Biochemist: The site has a phenylalanine on a strand, beside a helix rich in charged residues. Which protein is this?

Structural biologist: The Stage 0 sporulation protein A homolog from Orenia metallireducens, possibly just one domain. Every structure and binding change we discuss is computed, not measured.

Biochemist: The target reads: MIEITNNNVLFVDDEELILAKIERKLNKEDFTMFFANSGREALRILKENEIAVIVIDLSMPKVNGIKLLKMINHDYPDLVKIIFSSYSDSQTMISALYSGDVYHYISKGIVNRDEGYKIEFIPVIKRAIERYNLIKENSRLKKGVIKAGLSLEG

The starting binder, a nanobody, reads: QVQLVESGGGLAKPGGSLRLSCVATGTIYRINLMGWYRQAPGKDRELVAEIDSRGNTYYADSVKGRFTISRDDAKNAVYLQMSDLKSEDTAVYYCNILDFRRRGYRLNTADYWGQGTRVTVSS

Backbone model:
């Protein structure tokens, strides 16, 4: 059973009202929320904090979402990435999926329905947190095996 | 303390009109979401309409084309113009303001609700 040691979730959307709706609906959940309203702010938060899951709007007009995803994938390969967008079969979503590092996609339409939060948004975030902690535990175990192997050789 | 004072409810005939008003007392931030919810007897509270600080609006399908939401930021007020009223519109109507501000990485929100104003549409 994997212990959850990091439950930090970063929400990125240039619409502050979307972020406020998310906070209102999720503030009773047992994970820590970080909020950014730009790609630059998101990158600053990622640099200053260990984030397990990012929920990112690819529709932000001032930020090329695909370019931001590529930067994040390069610098934060273990970060679990969820797309949160109004465009469910758009060229933007197709390009993001082609990049190969997106864990899940959630349509923004669900923020207008209470059941969307309970049935999809919250469970997806919880599974993403578990995935991150599994990735980090596997990395820890692999490092332990390597160190033990080197010690035995010496 | 922010308090929301609703007015404008009452009795209407089918096909009639009413205008709901809600005025916030106290200080709210520049960026917020104002809206109207309603609750009929024995039913859950449901969103009727909302309007953000930039004027973008959302309407429930059941009221689209008949109701219009608007806001007056100078008065900290939100309005619901209800036209072509139907018996299904009978409910207690609640004003809501979701107020918020950024504090570093955090988003502090305050969810204010009015006491409700009754709308009755009867033949």
């Amino acid at each position: 059973m994997i212990e959850i040691t990091n439950n930090n979730v970063l929400f990125v959307d240039d619409e502050e009202l979307i972020l406020a709706k998310i906070e209102r609906k999720l503030n009773k959940e047992d994970f820590t929320m970080f909020f950014a309203n730009s790609g630059r702010e998101a990158l600053r938060i990622l640099k200053e904090n260990e984030i397990a899951v990012i929920v990112i709007d690819l529709s932000m007009p001032k930020v090329n979402g695909i370019k931001l995803l590529k930067m994040i994938n390069h610098d934060y390969p273990d970060l679990v990435k969820i797309i949160f967008s109004s465009y469910s079969d758009s060229q933007t979503m197709i390009s993001a999926l082609y990049s190969g590092d997106v864990y899940h996609y959630i349509s923004k339409g669900i923020v207008n329905r209470d059941e969307g939060y309970k049935i999809e948004f919250i469970p997806v975030i919880k599974r993403a947190i578990e995935r991150y902690n599994l990735i980090k535990e596997n990395s820890r175990l692999k490092k332990g095996v390597i160190k033990a192997g080197l010690s035995l050789e010496g | 303390q922010v308090q929301l004072v609703e007015s404008g409810g009452g009795l209407a005939k089918p096909g009639g009109s009413l205008r709901l008003s809600c005025v916030a007392t106290g200080t709210i931030y520049r960026i917020n979401l104002m809206g109207w919810y309603r609750q009929a007897p024995g039913k859950d509270r449901e969103l009727v309409a909302e309007i953000d600080s930039r004027g973008n609006t959302y309407y429930a399908d059941s009221v689209k084309g008949r109701f219009t939401i608007s806001r007056d930021d100078a008065k900290n007020a939100v309005y619901l113009q209800m036209s072509d009223l139907k018996s299904e519109d009978t409910a207690v109507y609640y004003c809501n303001i979701l107020d918020f501000r950024r504090r570093g990485y955090r988003l502090n929100t305050a969810d204010y609700w009015g006491q409700g104003t009754r709308v009755t549409v009867s033949s």

Numbering runs sequentially along each chain, without an antibody scheme. The first round makes R102S and L107A in the binder's CDR3. R102 forms salt bridges with target E16 and E41 and hydrogen-bonds to the F35 backbone, while L107 rests on target L19, A20, E23 and F35. Good idea or bad?

Structural biologist: Bad. Predicted affinity falls sharply, with no reliable pose. Losing charge pairs and hydrophobic bulk could both hurt, and we cannot separate them.

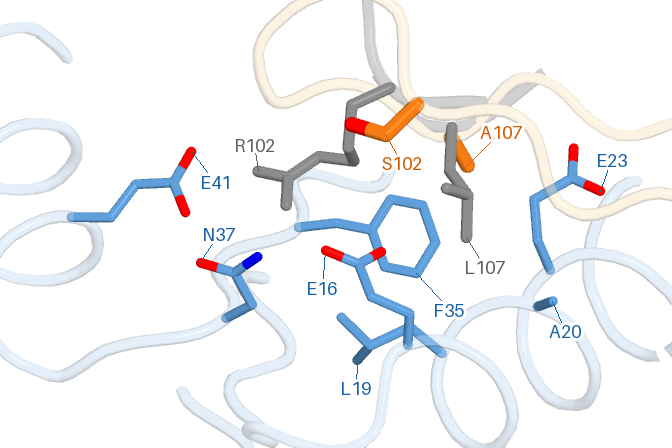
R102S and L107A, overlaid on the earlier pose near target E16, F35 and E41, with old side chains gray, new ones orange and target residues blue. Throughout, dashed lines are the polar contacts of just the one model drawn; the text follows the consensus of the predictions, so the two can differ.

Biochemist: Could L107I alone, against that same patch, give a tighter hold?

Structural biologist: Yes, the predicted hold is tighter, making this the current lead. Isoleucine touches the same target residues, so contacts don't explain the gain, though its branched shape may fit better.

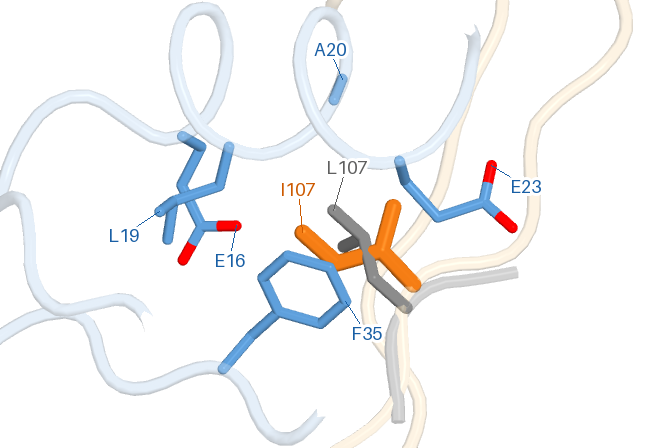
L107I beside target L19, A20, E23 and F35.

Biochemist: Binder Y105 lies against target F34 and I45, hydrogen-bonds to E48 and pairs backbones with F35. True or false: Y105N would outperform the current lead.

Structural biologist: False, they are predicted to roughly tie, so tyrosine stays. Asparagine loses the E48 bond but keeps the packing and backbone pairing, suggesting that the ring and its hydroxyl are dispensable.

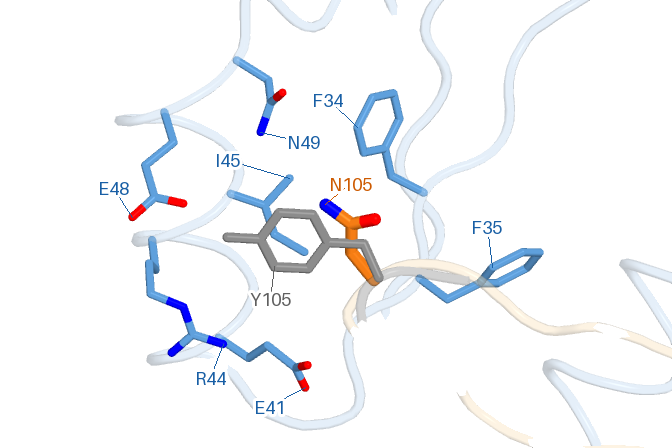
Y105N near target F34, F35, I45 and E48.

Biochemist: What about Y105W there, with T109R? Binder T109 touches target A20 and hydrogen-bonds to E23. Good idea?

Structural biologist: No, modelled binding drops steeply. W105 keeps the backbone pairing and R109 forms a salt bridge with E23, but the pose shifts, and binder E50 trades target K21 for R24. Either larger side chain might be pushing the nanobody aside.

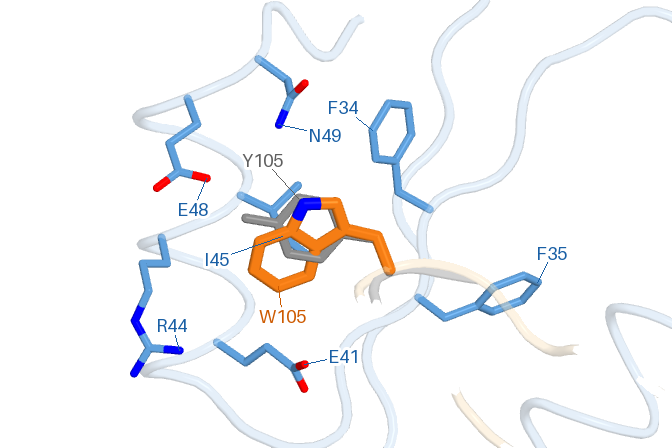
Y105W near target F34, F35 and I45.

Biochemist: Binder L98, also in CDR3, sits against target A20, K21 and R24. Could L98H tighten the hold?

Structural biologist: No, the predicted hold is far looser, and no dependable pose emerges. Leucine probably suits the alanine and the hydrocarbon stems of lysine and arginine better than a polar ring does.

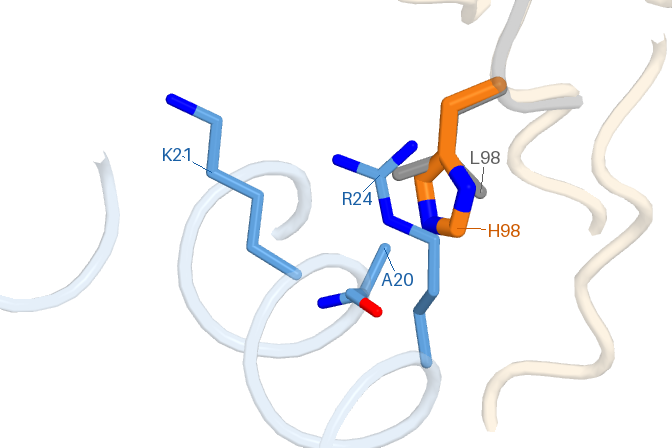
L98H overlaid on the earlier pose, near target A20, K21 and R24.

Biochemist: T109V removes the hydroxyl that bonds to target E23, and D111Q removes the charge paired with target R24. True or false: together they would beat the current lead.

Structural biologist: False, they are expected to fall far behind, without a convincing pose. Those polar links may help position the loop, but neither mutation can be blamed individually.

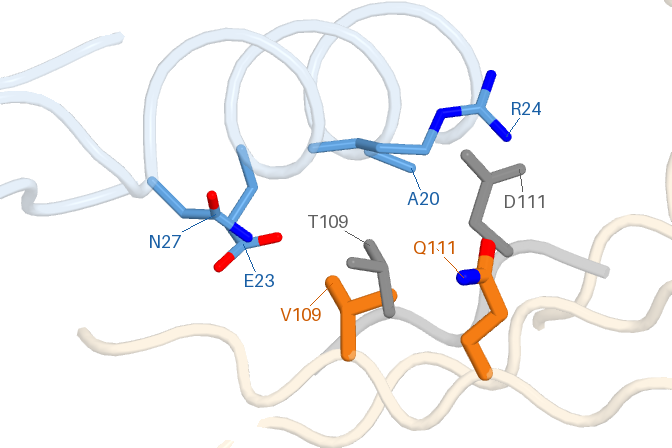
T109V and D111Q near target A20, E23 and R24.

Biochemist: Next come F100G and G104L. Binder F100 covers target E16, L17 and A20, while G104 just grazes E41. Good idea or bad?

Structural biologist: Bad. Computed binding is much weaker and the pose is uncertain. Removing the ring could leave the helix uncovered, or replacing glycine could strain the loop.

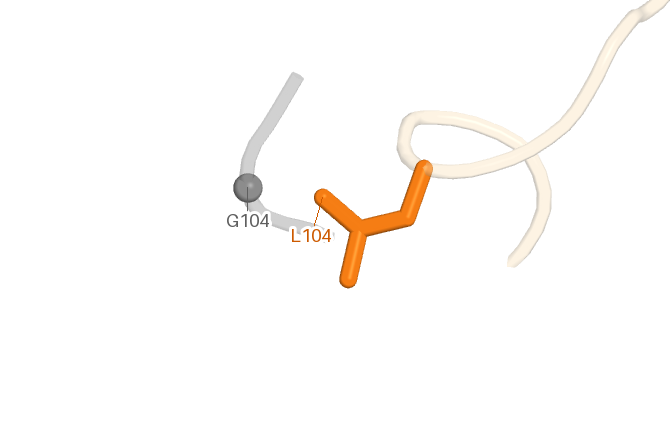
G104L overlaid on the earlier pose, with no target residue close enough to draw.

Biochemist: Could F100W, over those same helix residues, give a tighter hold?

Structural biologist: Yes, it is predicted to, and it joins the current lead. Tryptophan keeps those contacts, and its broader ring probably covers them better. In later models it also hydrogen-bonds to target E16, which phenylalanine's side chain cannot do.

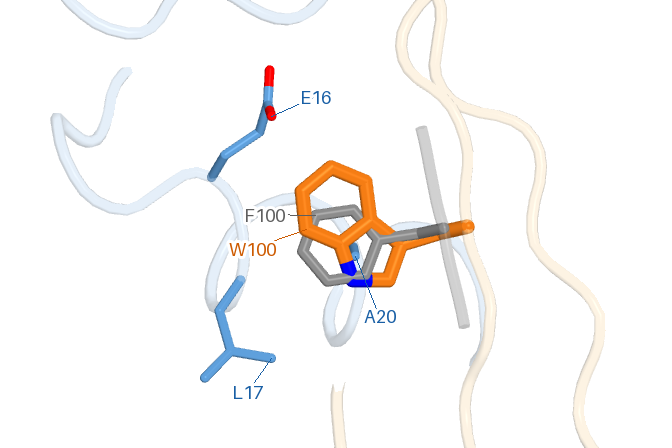
F100W against target E16, L17 and A20.

Biochemist: Binder G104 only skims target E41, and R106 only skims F35. True or false: G104R with R106K would outperform the current lead.

Structural biologist: True, by prediction, and both carry forward. K106 hydrogen-bonds to the backbone of target M33, while R104 brushes F35, E41 and E48. The new bond may help, as may positive charge near those glutamates, but the credit is unresolved.

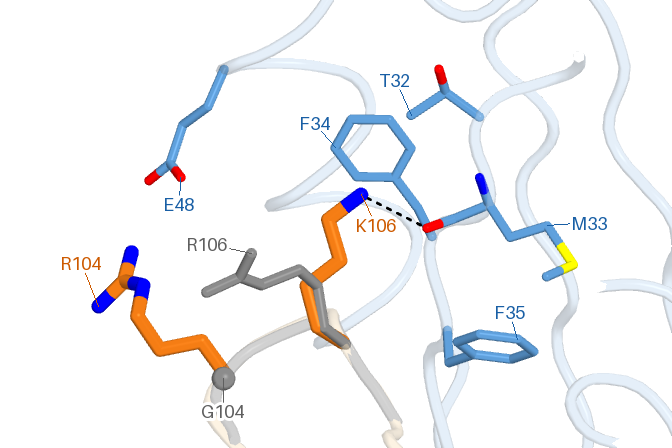
G104R and R106K near target M33, F35 and E48.

Biochemist: Now K106L with D111Q, at the binder residues that engage target M33 and R24. Good idea?

Structural biologist: No, predicted affinity drops heavily. L106 finds no lasting contact, Q111 hardly reaches R24, and binder W100 loses its bond to E16. Both pairs containing D111Q fare badly, which casts suspicion on it without isolating it.

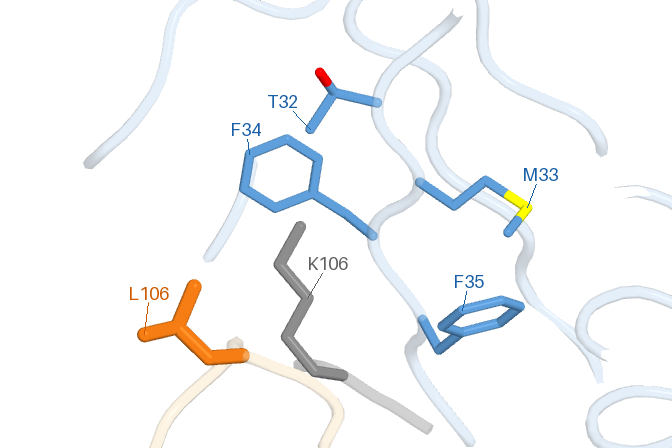
K106L near target T32, M33, F34 and F35.

Biochemist: Binder W100 spans target E16, L17 and A20 and bonds to E16. Could W100N hold more tightly?

Structural biologist: No, the modelled hold is much looser. Asparagine keeps only the A20 contact. With tryptophan ahead of phenylalanine and asparagine far behind, a broad aromatic surface seems to be what matters.

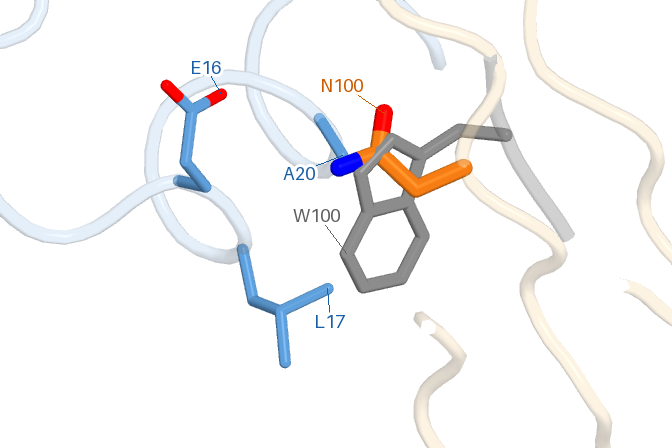
W100N beside target E16, L17 and A20.

Biochemist: In the binder's CDR1, L33 touches target L17, and in CDR2, Y58 barely meets N112. True or false: L33A with Y58T would beat the current lead.

Structural biologist: True, the predictions favor it, and both are kept. A33 still touches L17, while T58 makes no steady contact. The binder's framework gains hydrogen bonds, from Y37 to target R24 and from D44 to the D114 backbone, despite the like charges of those aspartates. Trimming one or both side chains may let the framework settle closer.

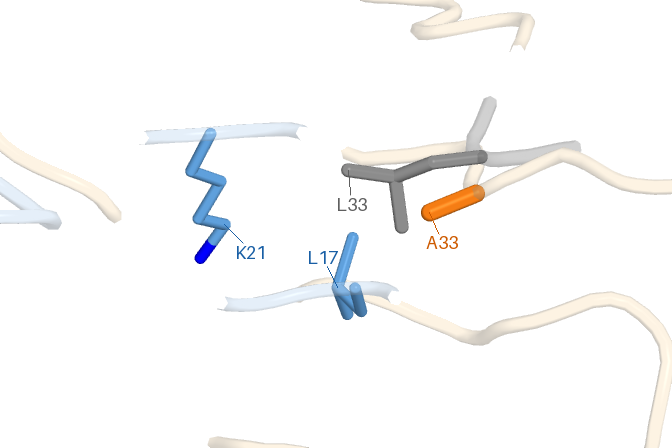
L33A near target L17 and K21.

Biochemist: Then A33S, at that contact with target L17. Good idea or bad?

Structural biologist: Bad, with a large predicted loss. Serine leaves L17 and merely grazes K21 and R24. The new framework bonds vanish, and other contacts rearrange. Since leucine and alanine both pack on L17, this spot probably prefers a nonpolar side chain.

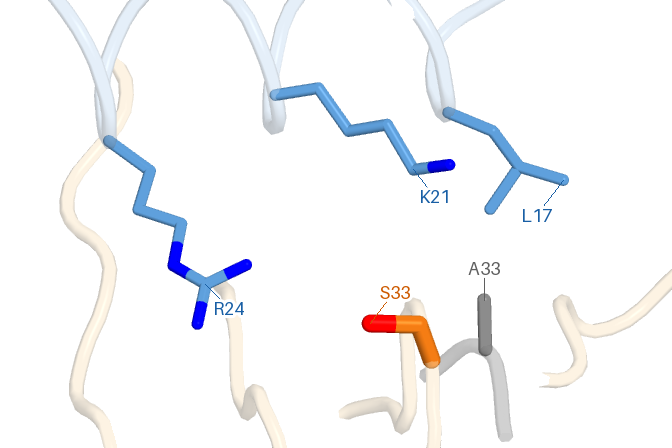
A33S near target L17, K21 and R24.

Biochemist: Binder R102 still bridges target E16 and E41 and bonds to the F35 backbone. Could R102Y tighten the hold?

Structural biologist: No, the predicted hold is looser, so arginine stays. Tyrosine packs against E16, F35 and N37, and hydrogen-bonds to E41 and the F35 and N37 backbones. Those contacts apparently cannot replace a positive charge between the glutamates.

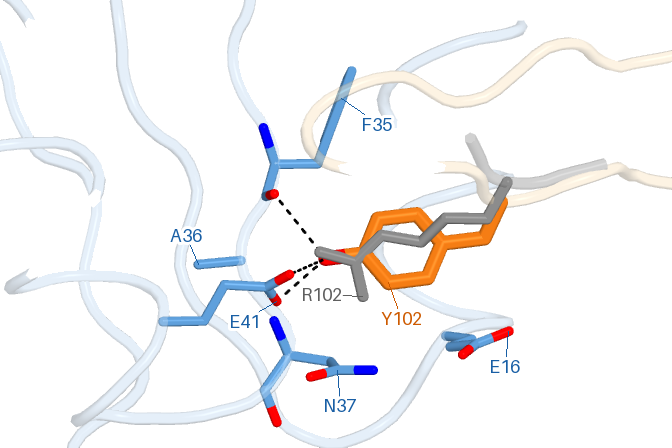
R102Y among target E16, F35, N37 and E41.

Biochemist: Binder Y105 pairs backbones with target F35 and touches I45, while I107 sits on L19, E23 and F35. True or false: Y105K with I107V would outperform the current lead.

Structural biologist: False, it is expected to do far worse, with no trustworthy pose. Valine may underfill the patch. Position 105 tolerates asparagine, but that doesn't clear lysine.

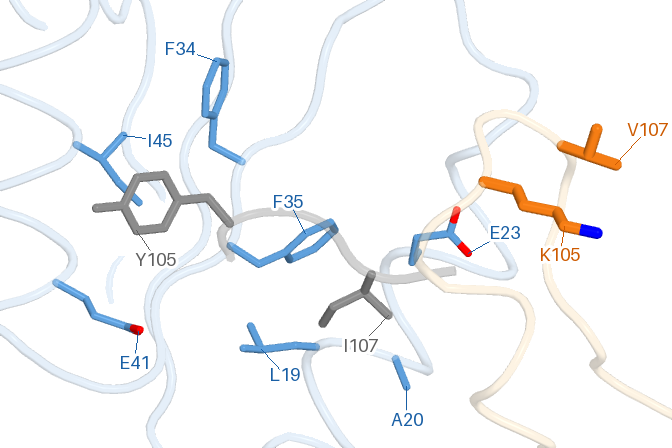
Y105K and I107V overlaid on the earlier pose, near target L19, F35 and I45.

Biochemist: Which design comes out best overall?

Structural biologist: The one carrying L33A, Y58T, F100W, G104R, R106K and L107I. Its predicted binding is far better than the start's, and its interface is modelled confidently.

It reads: QVQLVESGGGLAKPGGSLRLSCVATGTIYRINAMGWYRQAPGKDRELVAEIDSRGNTTYADSVKGRFTISRDDAKNAVYLQMSDLKSEDTAVYYCNILDWRRRRYKINTADYWGQGTRVTVSS

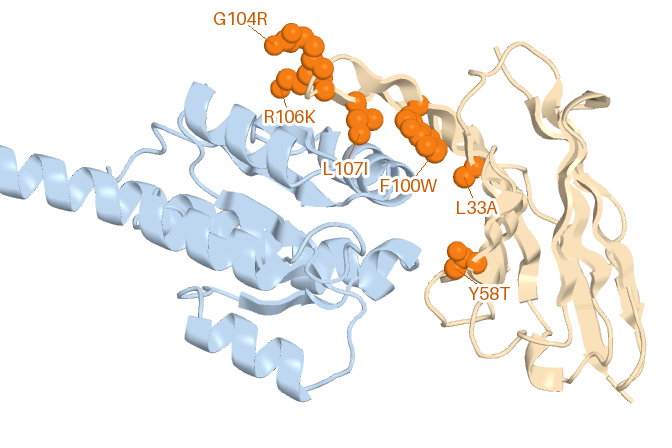
The final complex, with the target pale blue, the binder pale orange and side chains that differ from the start as orange spheres.

Biochemist: So what does this target want from a binder?

Structural biologist: The predictions favor a CDR3 that covers the helix and runs along the neighbouring strand. For packing, that means a large aromatic at binder position 100 over target L17 and A20, leucine at 98, and isoleucine at 107 against L19 and F35. Arginine is preferred at 102, between target E16 and E41, while 105 seems to contribute mainly through its backbone.

With less certainty, since they change only in pairs, the models favor binder K106 for the target's M33 backbone, T109 for E23 and D111 for R24. They also favor a small nonpolar residue at 33 alongside threonine at 58, with the framework reaching target R24 and D114.

They argue against polar replacements at 33 and 98, a small side chain at 100, and losing the charge at 102, even in exchange for extra contacts.